Editing a minibinder against a Paenibacillus O-glycosyl hydrolase

The starting design is an 89-residue minibinder that lays one strand alongside a strand of its target, an O-glycosyl hydrolase from Paenibacillus. All structures and binding outcomes here are computed, and none is measured.

Target sequence: MKRKQFVNFNTMSDASIQWNSINCAFTGTKNVKFRYALDKDTRYLDVYVNGEKVMSDAPFEATGSWGTWGETTVQLPFKSEVNTLKVVTTGTEGPNIDKITVSAQ

Starting design: MKRNFIVYMLKDGKLVRPNIEITVEKEPGTLIFDVKVLIKYRFDDPDIVIALPKRVPLDEPVTEEEFVEMALKEVIEYLKKFFEPVPGQ

Structure prediction before any mutation:
Amino acid sequence: MKRKQFVNFNTMSDASIQWNSINCAFTGTKNVKFRYALDKDTRYLDVYVNGEKVMSDAPFEATGSWGTWGETTVQLPFKSEVNTLKVVTTGTEGPNIDKITVSAQ
Amino acid sequence: MKRNFIVYMLKDGKLVRPNIEITVEKEPGTLIFDVKVLIKYRFDDPDIVIALPKRVPLDEPVTEEEFVEMALKEVIEYLKKFFEPVPGQ
Repeated sequence: MKRKQFVNFNTMSDASIQWNSINCAFTGTKNVKFRYALDKDTRYLDVYVNGEKVMSDAPFEATGSWGTWGETTVQLPFKSEVNTLKVVTTGTEGPNIDKITVSAQ
Repeated sequence: MKRNFIVYMLKDGKLVRPNIEITVEKEPGTLIFDVKVLIKYRFDDPDIVIALPKRVPLDEPVTEEEFVEMALKEVIEYLKKFFEPVPGQ
């Protein structure tokens, strides 16, 4: 073996996940539920809706293991029709996000 | 240099086919690669894009093709945090 692991994607800032084509019937604040796993420590994500940062350092508390799913819900402003949602790491590895659920109120 | 790969994995027992786009640029006169990985997949709606930018200093010279091969292996290990391998592969 001439090389060890040379790229470590587990510990990075500016890594992101973006969900495109989120349709909303009406403009307004929506509940956004993240289903995620996180072994230990609270991790923080910046949140963007339609390209604008709407939340800094949203907290994701540990779920106890990478095999344990938890949920956290935030309220985010969406417009009618198509929206994008992006979360970005802020200096540490983020949670393993399984899916989001967007609902009124 | 840009390369695309399609990998077959499982999410909640369903087949997903992430497209892994690896873009690399070697900084002139150095052993440093700027790498950007874009991982695109669909799991229900909406479409999902994962972006992983990184600046990678190496201890020895590596061609761009060799770097991309090594980076792909690391990306697949990273994807195992979200997906499961297809049995028998």

Binder D47, V49 and A51 form backbone hydrogen bonds with target N20, Q18 and S16, while binder I48 and I50 rest against target W19 and I17. The binder's helix covers target F6, V7 and F9 and reaches N96. Each candidate edits the reference, meaning the best design so far.

1. Binder F67 lies against target F6 and V7. Which is predicted to bind more strongly, the reference or a candidate with F to V at position 67? Result: Neither; they look equivalent, so the reference stays. V67 only grazes target F6, while binder F82 gains target W69 and I97. The ring at 67 seems dispensable.

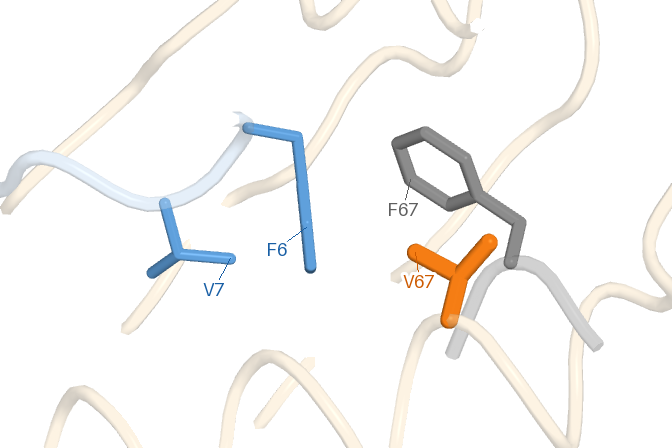
F to V at position 67 beside target F6 and V7, with the old side chain gray, the new one orange and the target's residues blue. Here and below, any dashes link polar atoms that lie close in one sampled model; a bond that most other predictions lack is treated as absent in the text.

2. Binder D12 sits near the like charge of target D98, I48 touches target W19, and E74 touches target V7 and F9. Do D to K at position 12, I to L at 48 and E to Y at 74 make a stronger binder? Result: No, predicted binding is far weaker, and the edits are dropped. The binder cannot be placed reliably, so contacts offer no explanation.

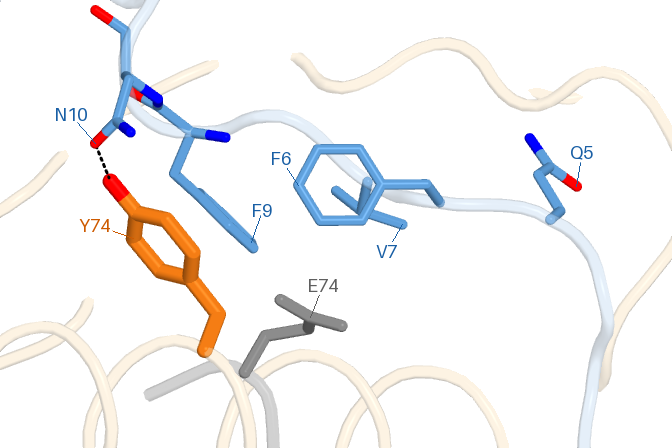
E to Y at position 74, with target F6, V7 and F9.

3. Binder A51 pairs its backbone with target S16. How does binding shift, if at all, with A to F at position 51? Result: It shifts upward in the prediction, and this candidate becomes the reference. The backbone bond persists, binder F82 gains target I97, and binder K81 loses a salt bridge to target E93. Phenylalanine suits strands better than alanine and may steady the pairing, though the contacts show no clear cause.

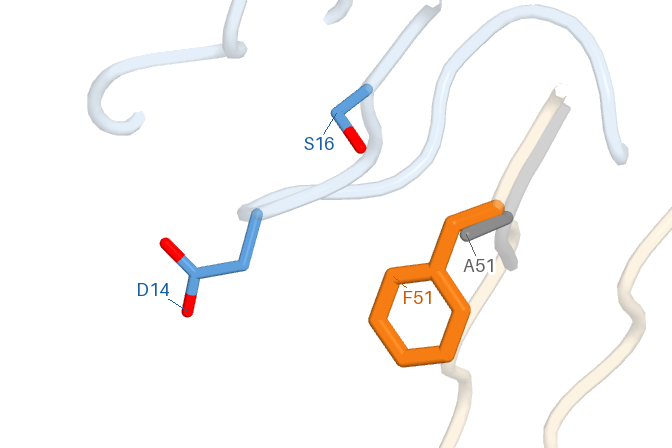
A to F at position 51, with target D14 and S16.

4. Binder I48 touches target W19, E60 touches target R3, and F82 touches target N96 and I97. Is combining I to E at position 48, E to D at 60 and F to D at 82 harmful or helpful? Result: Very harmful to the modelled complex, so the reference stands. The binder sits differently, with E48 at target N23 and V102, and neither D60 nor D82 holds a lasting contact. Replacing two hydrophobic side chains with charges plausibly undoes the original fit.

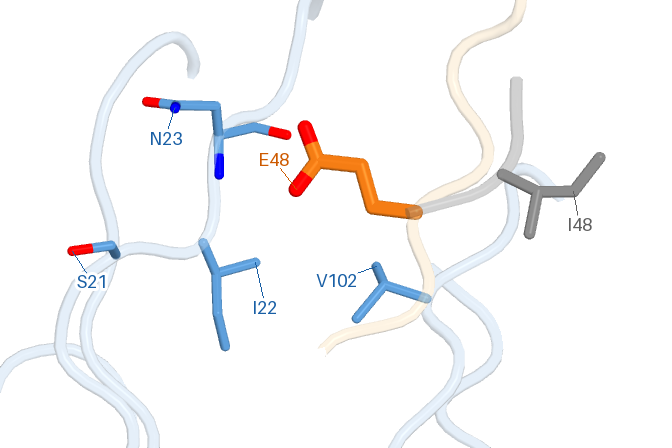
I to E at position 48 near target N23 and V102, with the old binder overlaid on the new pose.

5. Binder K11 forms a salt bridge with target D98, F51 pairs with target S16, and K81 brushes target N10, W69 and N96. Which binds more strongly, the reference or a candidate with K to W at position 11, F to Q at 51 and K to Q at 81? Result: The reference, by a wide predicted margin, and it stays. No dependable pose emerges. Losing the salt bridge or the ring at 51 could matter, but their effects cannot be separated.

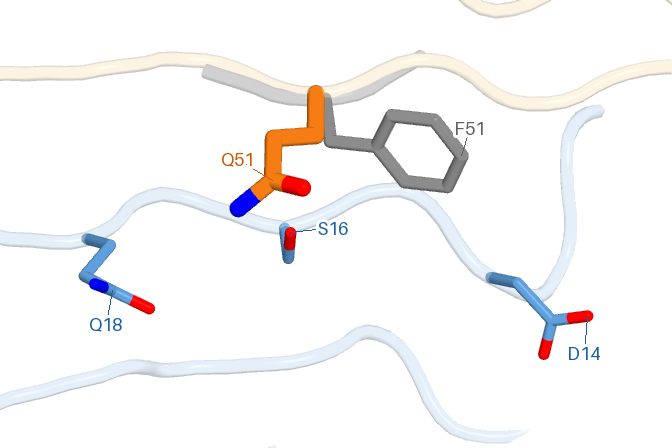
F to Q at position 51, with target D14, S16 and Q18.

6. Binder E74 leans from the helix onto target F6, V7 and F9. Does E to G at position 74 make a stronger binder? Result: No, it is expected to bind about as well, and is not kept. G74 only skims those residues, but binder F67 and M70 gain contact with target V7, and binder K73 with target F6, which may compensate.

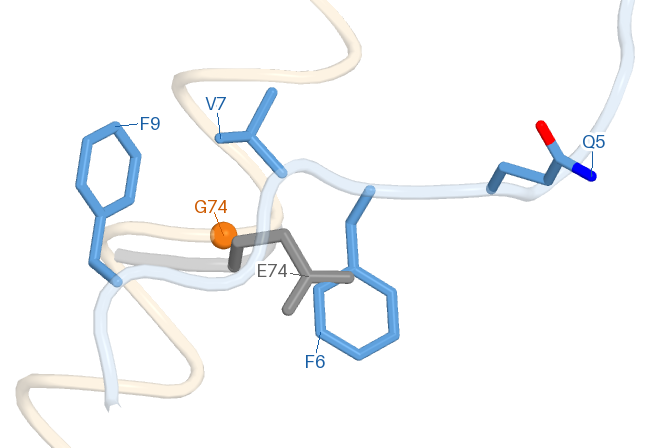
E to G at position 74, with target F6, V7 and F9.

7. Binder E60 meets target R3, and F82 meets target N96 and I97. How does binding shift, if at all, with E to A at position 60 and F to L at 82? Result: Computed binding shifts sharply downward, and both edits are discarded. A60 has no stable partner, L82 touches target D98, and the binder slides, parting its V37 from target F9. The ring at 82 may anchor the helix, although that edit is not isolated.

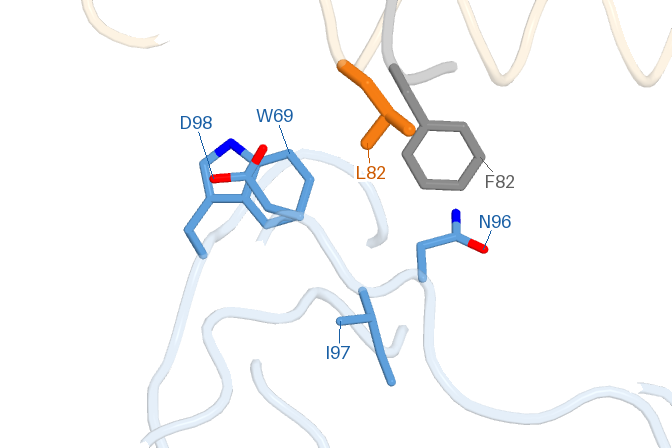
F to L at position 82, with target W69, N96, I97 and D98.

8. Binder D12, in a loop, has no lasting contact in this reference. Is D to E at position 12 harmful or helpful? Result: Neither; it is predicted to be roughly neutral, and the reference is unchanged. The longer E12 forms a salt bridge with target K99 but also nears target D98, so attraction and repulsion may cancel.

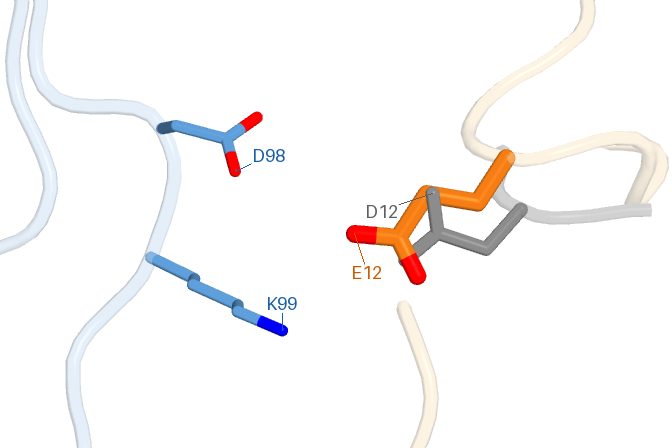
D to E at position 12, with target D98 and K99.

9. Binder I50 rests on target I17, and F51 pairs with target S16. Which binds more strongly, the reference or a candidate with I to T at position 50 and F to Q at 51? Result: The reference is predicted to be far stronger and is retained. The candidate finds no trustworthy placement. Both edits make the pairing strand more polar, which probably suits this stretch poorly.

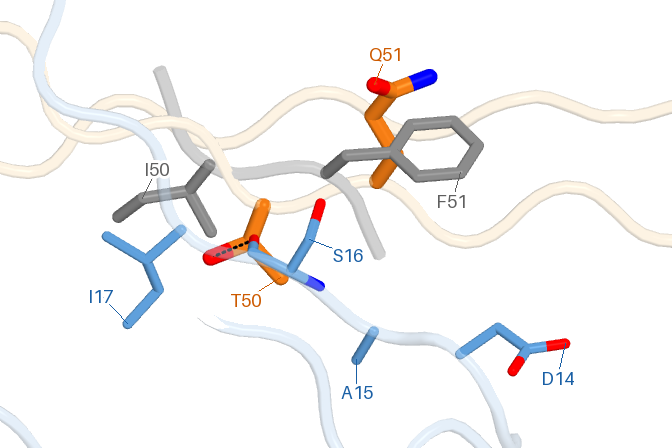
I to T at position 50 and F to Q at 51, with target D14 through I17.

10. Binder E74 lies against target F6, V7 and F9. Does E to S at position 74 make a stronger binder? Result: No, modelled binding is about the same, so E74 stays. S74 hydrogen-bonds to the backbone of target V7 and still touches target V7 and F9, suggesting that the charge here is unnecessary.

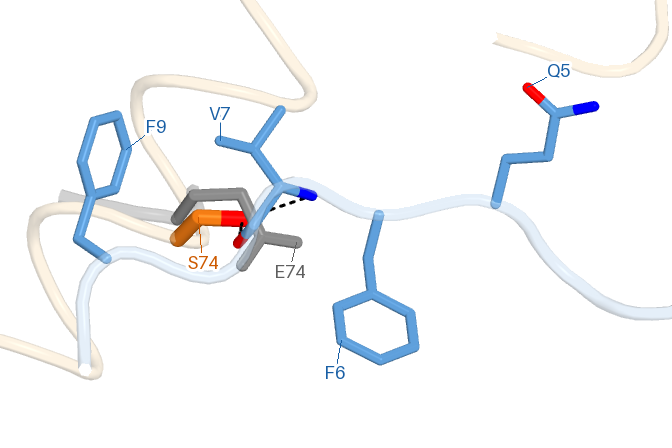
E to S at position 74, with target F6, V7 and F9.

11. Binder P46 touches target W19, N20 and I22, D47 pairs with target N20, and L52 touches target F9 and M12. How does binding shift, if at all, with P to N at position 46, D to Y at 47 and L to V at 52? Result: It shifts upward as modelled, and all three enter the reference. N46 hydrogen-bonds to the backbone of target N20 and S21, Y47 adds contact with target N20, and V52 keeps target F9. Removing proline and adding strand-favoring valine may improve the pairing, but no single edit can be credited.

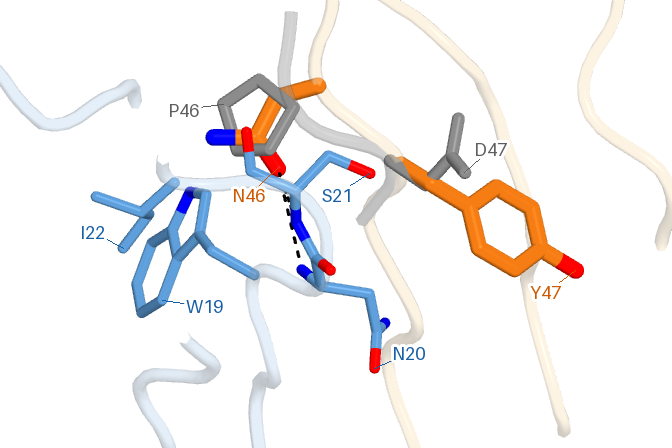
P to N at position 46 and D to Y at 47, with target W19 through I22.

12. Binder D12 now grazes target K99, and Y47 pairs with and rests on target N20. Is combining D to E at position 12 with Y to D at 47 harmful or helpful? Result: Helpful in the prediction, giving a new reference. E12 forms a salt bridge with target K99 while nearing target D98. D47 keeps the pairing and hydrogen-bonds to target S21, though binder N46 loses its hydrogen bonds. Since E12 alone is neutral in an earlier background, the gain may come from D47 or the combination.

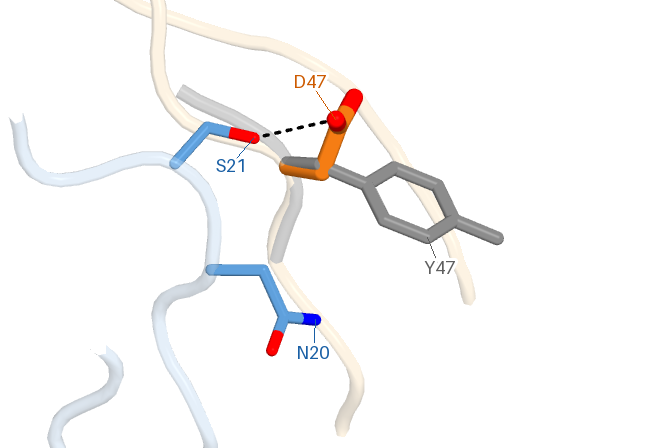
Y to D at position 47, with target N20 and S21.

13. Binder N46 skims target W19 through I22, and V56 touches target F6. Which binds more strongly, the reference or a candidate with N to V at position 46 and V to L at 56? Result: Neither; they are predicted to be equivalent, and the reference stays. V46 rests on target I22 while L56 loses steady contact, so changes at the strand's two ends may offset each other.

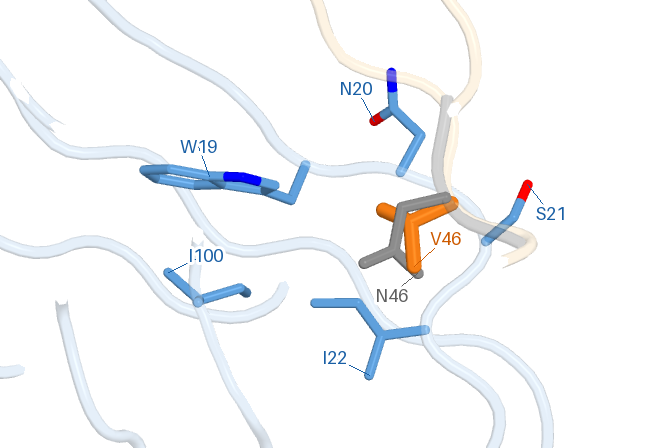
N to V at position 46, with target W19 through I22.

14. Binder E12 bridges to target K99, P53 touches target D14 and A15, and M70 touches target F6. Do E to L at position 12, P to I at 53 and M to R at 70 make a stronger binder? Result: No, computed binding is much weaker, and none is kept. L12 loses the salt bridge, I53 pairs its backbone with target D14, and R70 keeps target F6 but nears positively charged target R3. That repulsion and the lost proline may both contribute.

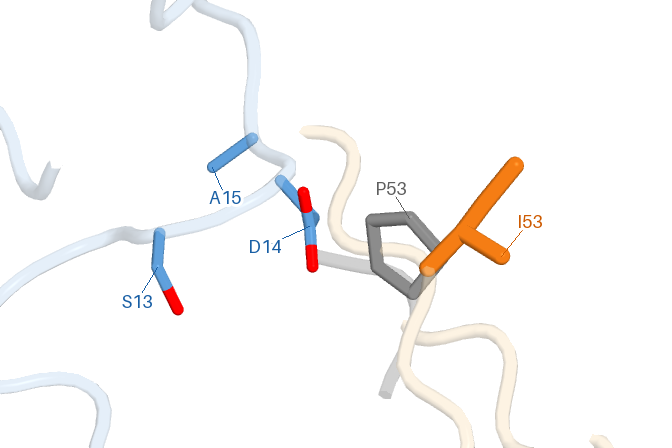
P to I at position 53, with target S13, D14 and A15.

15. Binder P53, in the pairing strand, sits against target D14 and A15. How does binding shift, if at all, with P to Q at position 53? Result: Predicted binding shifts downward, so proline stays. Q53 trades that packing for a backbone hydrogen bond with target D14. Proline's fit and rigidity seem worth more than the extra bond.

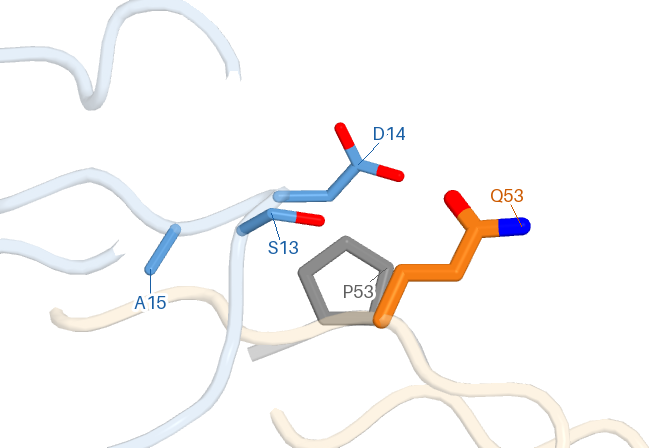
P to Q at position 53, with target S13, D14 and A15.

16. Binder I48 touches target W19, P53 touches target D14 and A15, and V75 touches target F9. Is combining I to F at position 48, P to Q at 53 and V to A at 75 harmful or helpful? Result: Severely harmful as modelled, and the reference stands. No reliable pose appears. The drop exceeds that for Q53 alone, so crowding at 48 or lost packing at 75 may add to it.

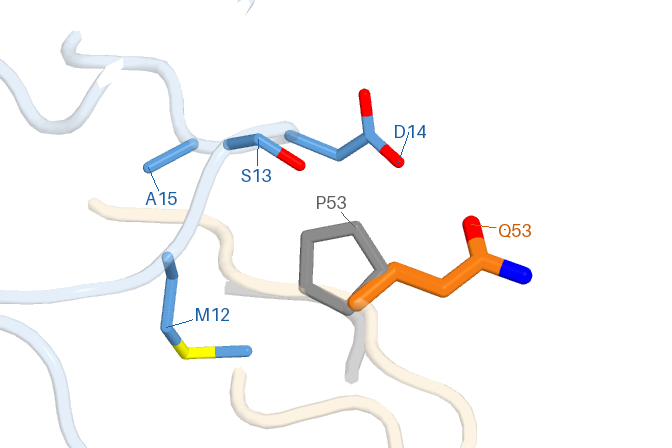
P to Q at position 53, with target M12 through A15.

17. Binder Y41 brushes target D98, F51 pairs with target S16, and E74 touches target F6 and hydrogen-bonds to target V7. Which binds more strongly, the reference or a candidate with Y to R at position 41, F to H at 51 and E to L at 74? Result: The reference is predicted to bind far more strongly and is kept. The candidate's placement is too uncertain to explain why, although a more polar residue at 51 is again a suspect.

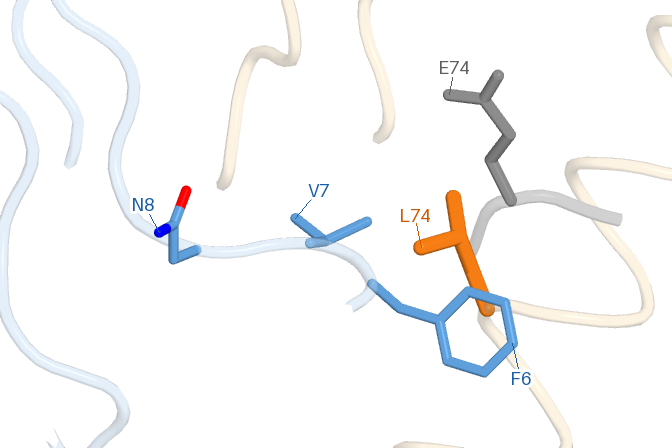
E to L at position 74, with target F6, V7 and N8.

The best design overall is candidate 12, which differs from the start by E12, N46, F51 and V52 and is predicted to bind far more strongly.

Final design: MKRNFIVYMLKEGKLVRPNIEITVEKEPGTLIFDVKVLIKYRFDDNDIVIFVPKRVPLDEPVTEEEFVEMALKEVIEYLKKFFEPVPGQ

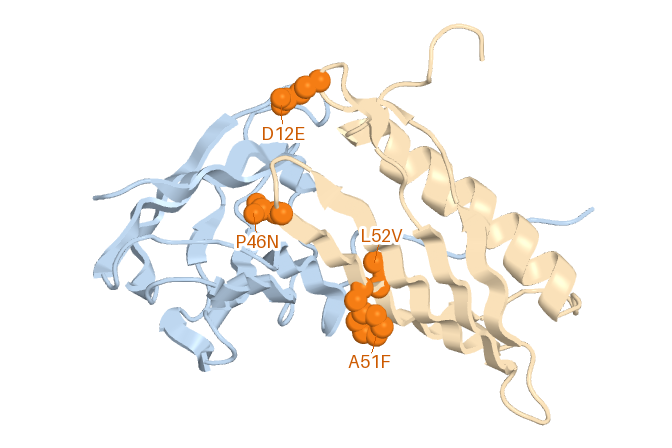
The final complex, with the target pale blue, the binder pale orange and the side chains that differ from the start as orange spheres.

The predictions favor a binder strand that pairs through positions 47, 49 and 51 with target N20, Q18 and S16. Its middle does best when hydrophobic: isoleucines at 48 and 50 against target W19 and I17, phenylalanine at 51, valine at 52 against target F9, and proline at 53 against target D14 and A15. Of these, only F51 and P53 are supported by single edits.

Around that strand, the favored design covers target F6 and F9 with hydrophobic helix residues, sets binder F82 against target W69 and N96 through D98, and links binder K11 and E12 to target D98 and K99 by salt bridges. Binder positions 67 and 74 tolerate smaller side chains. The predictions argue against replacing P53 and, on the weaker evidence of combined edits, against polar residues at 48, 50 or 51, losing the ring at 82, bulky hydrophobic residues at 74, and positive charge near target R3.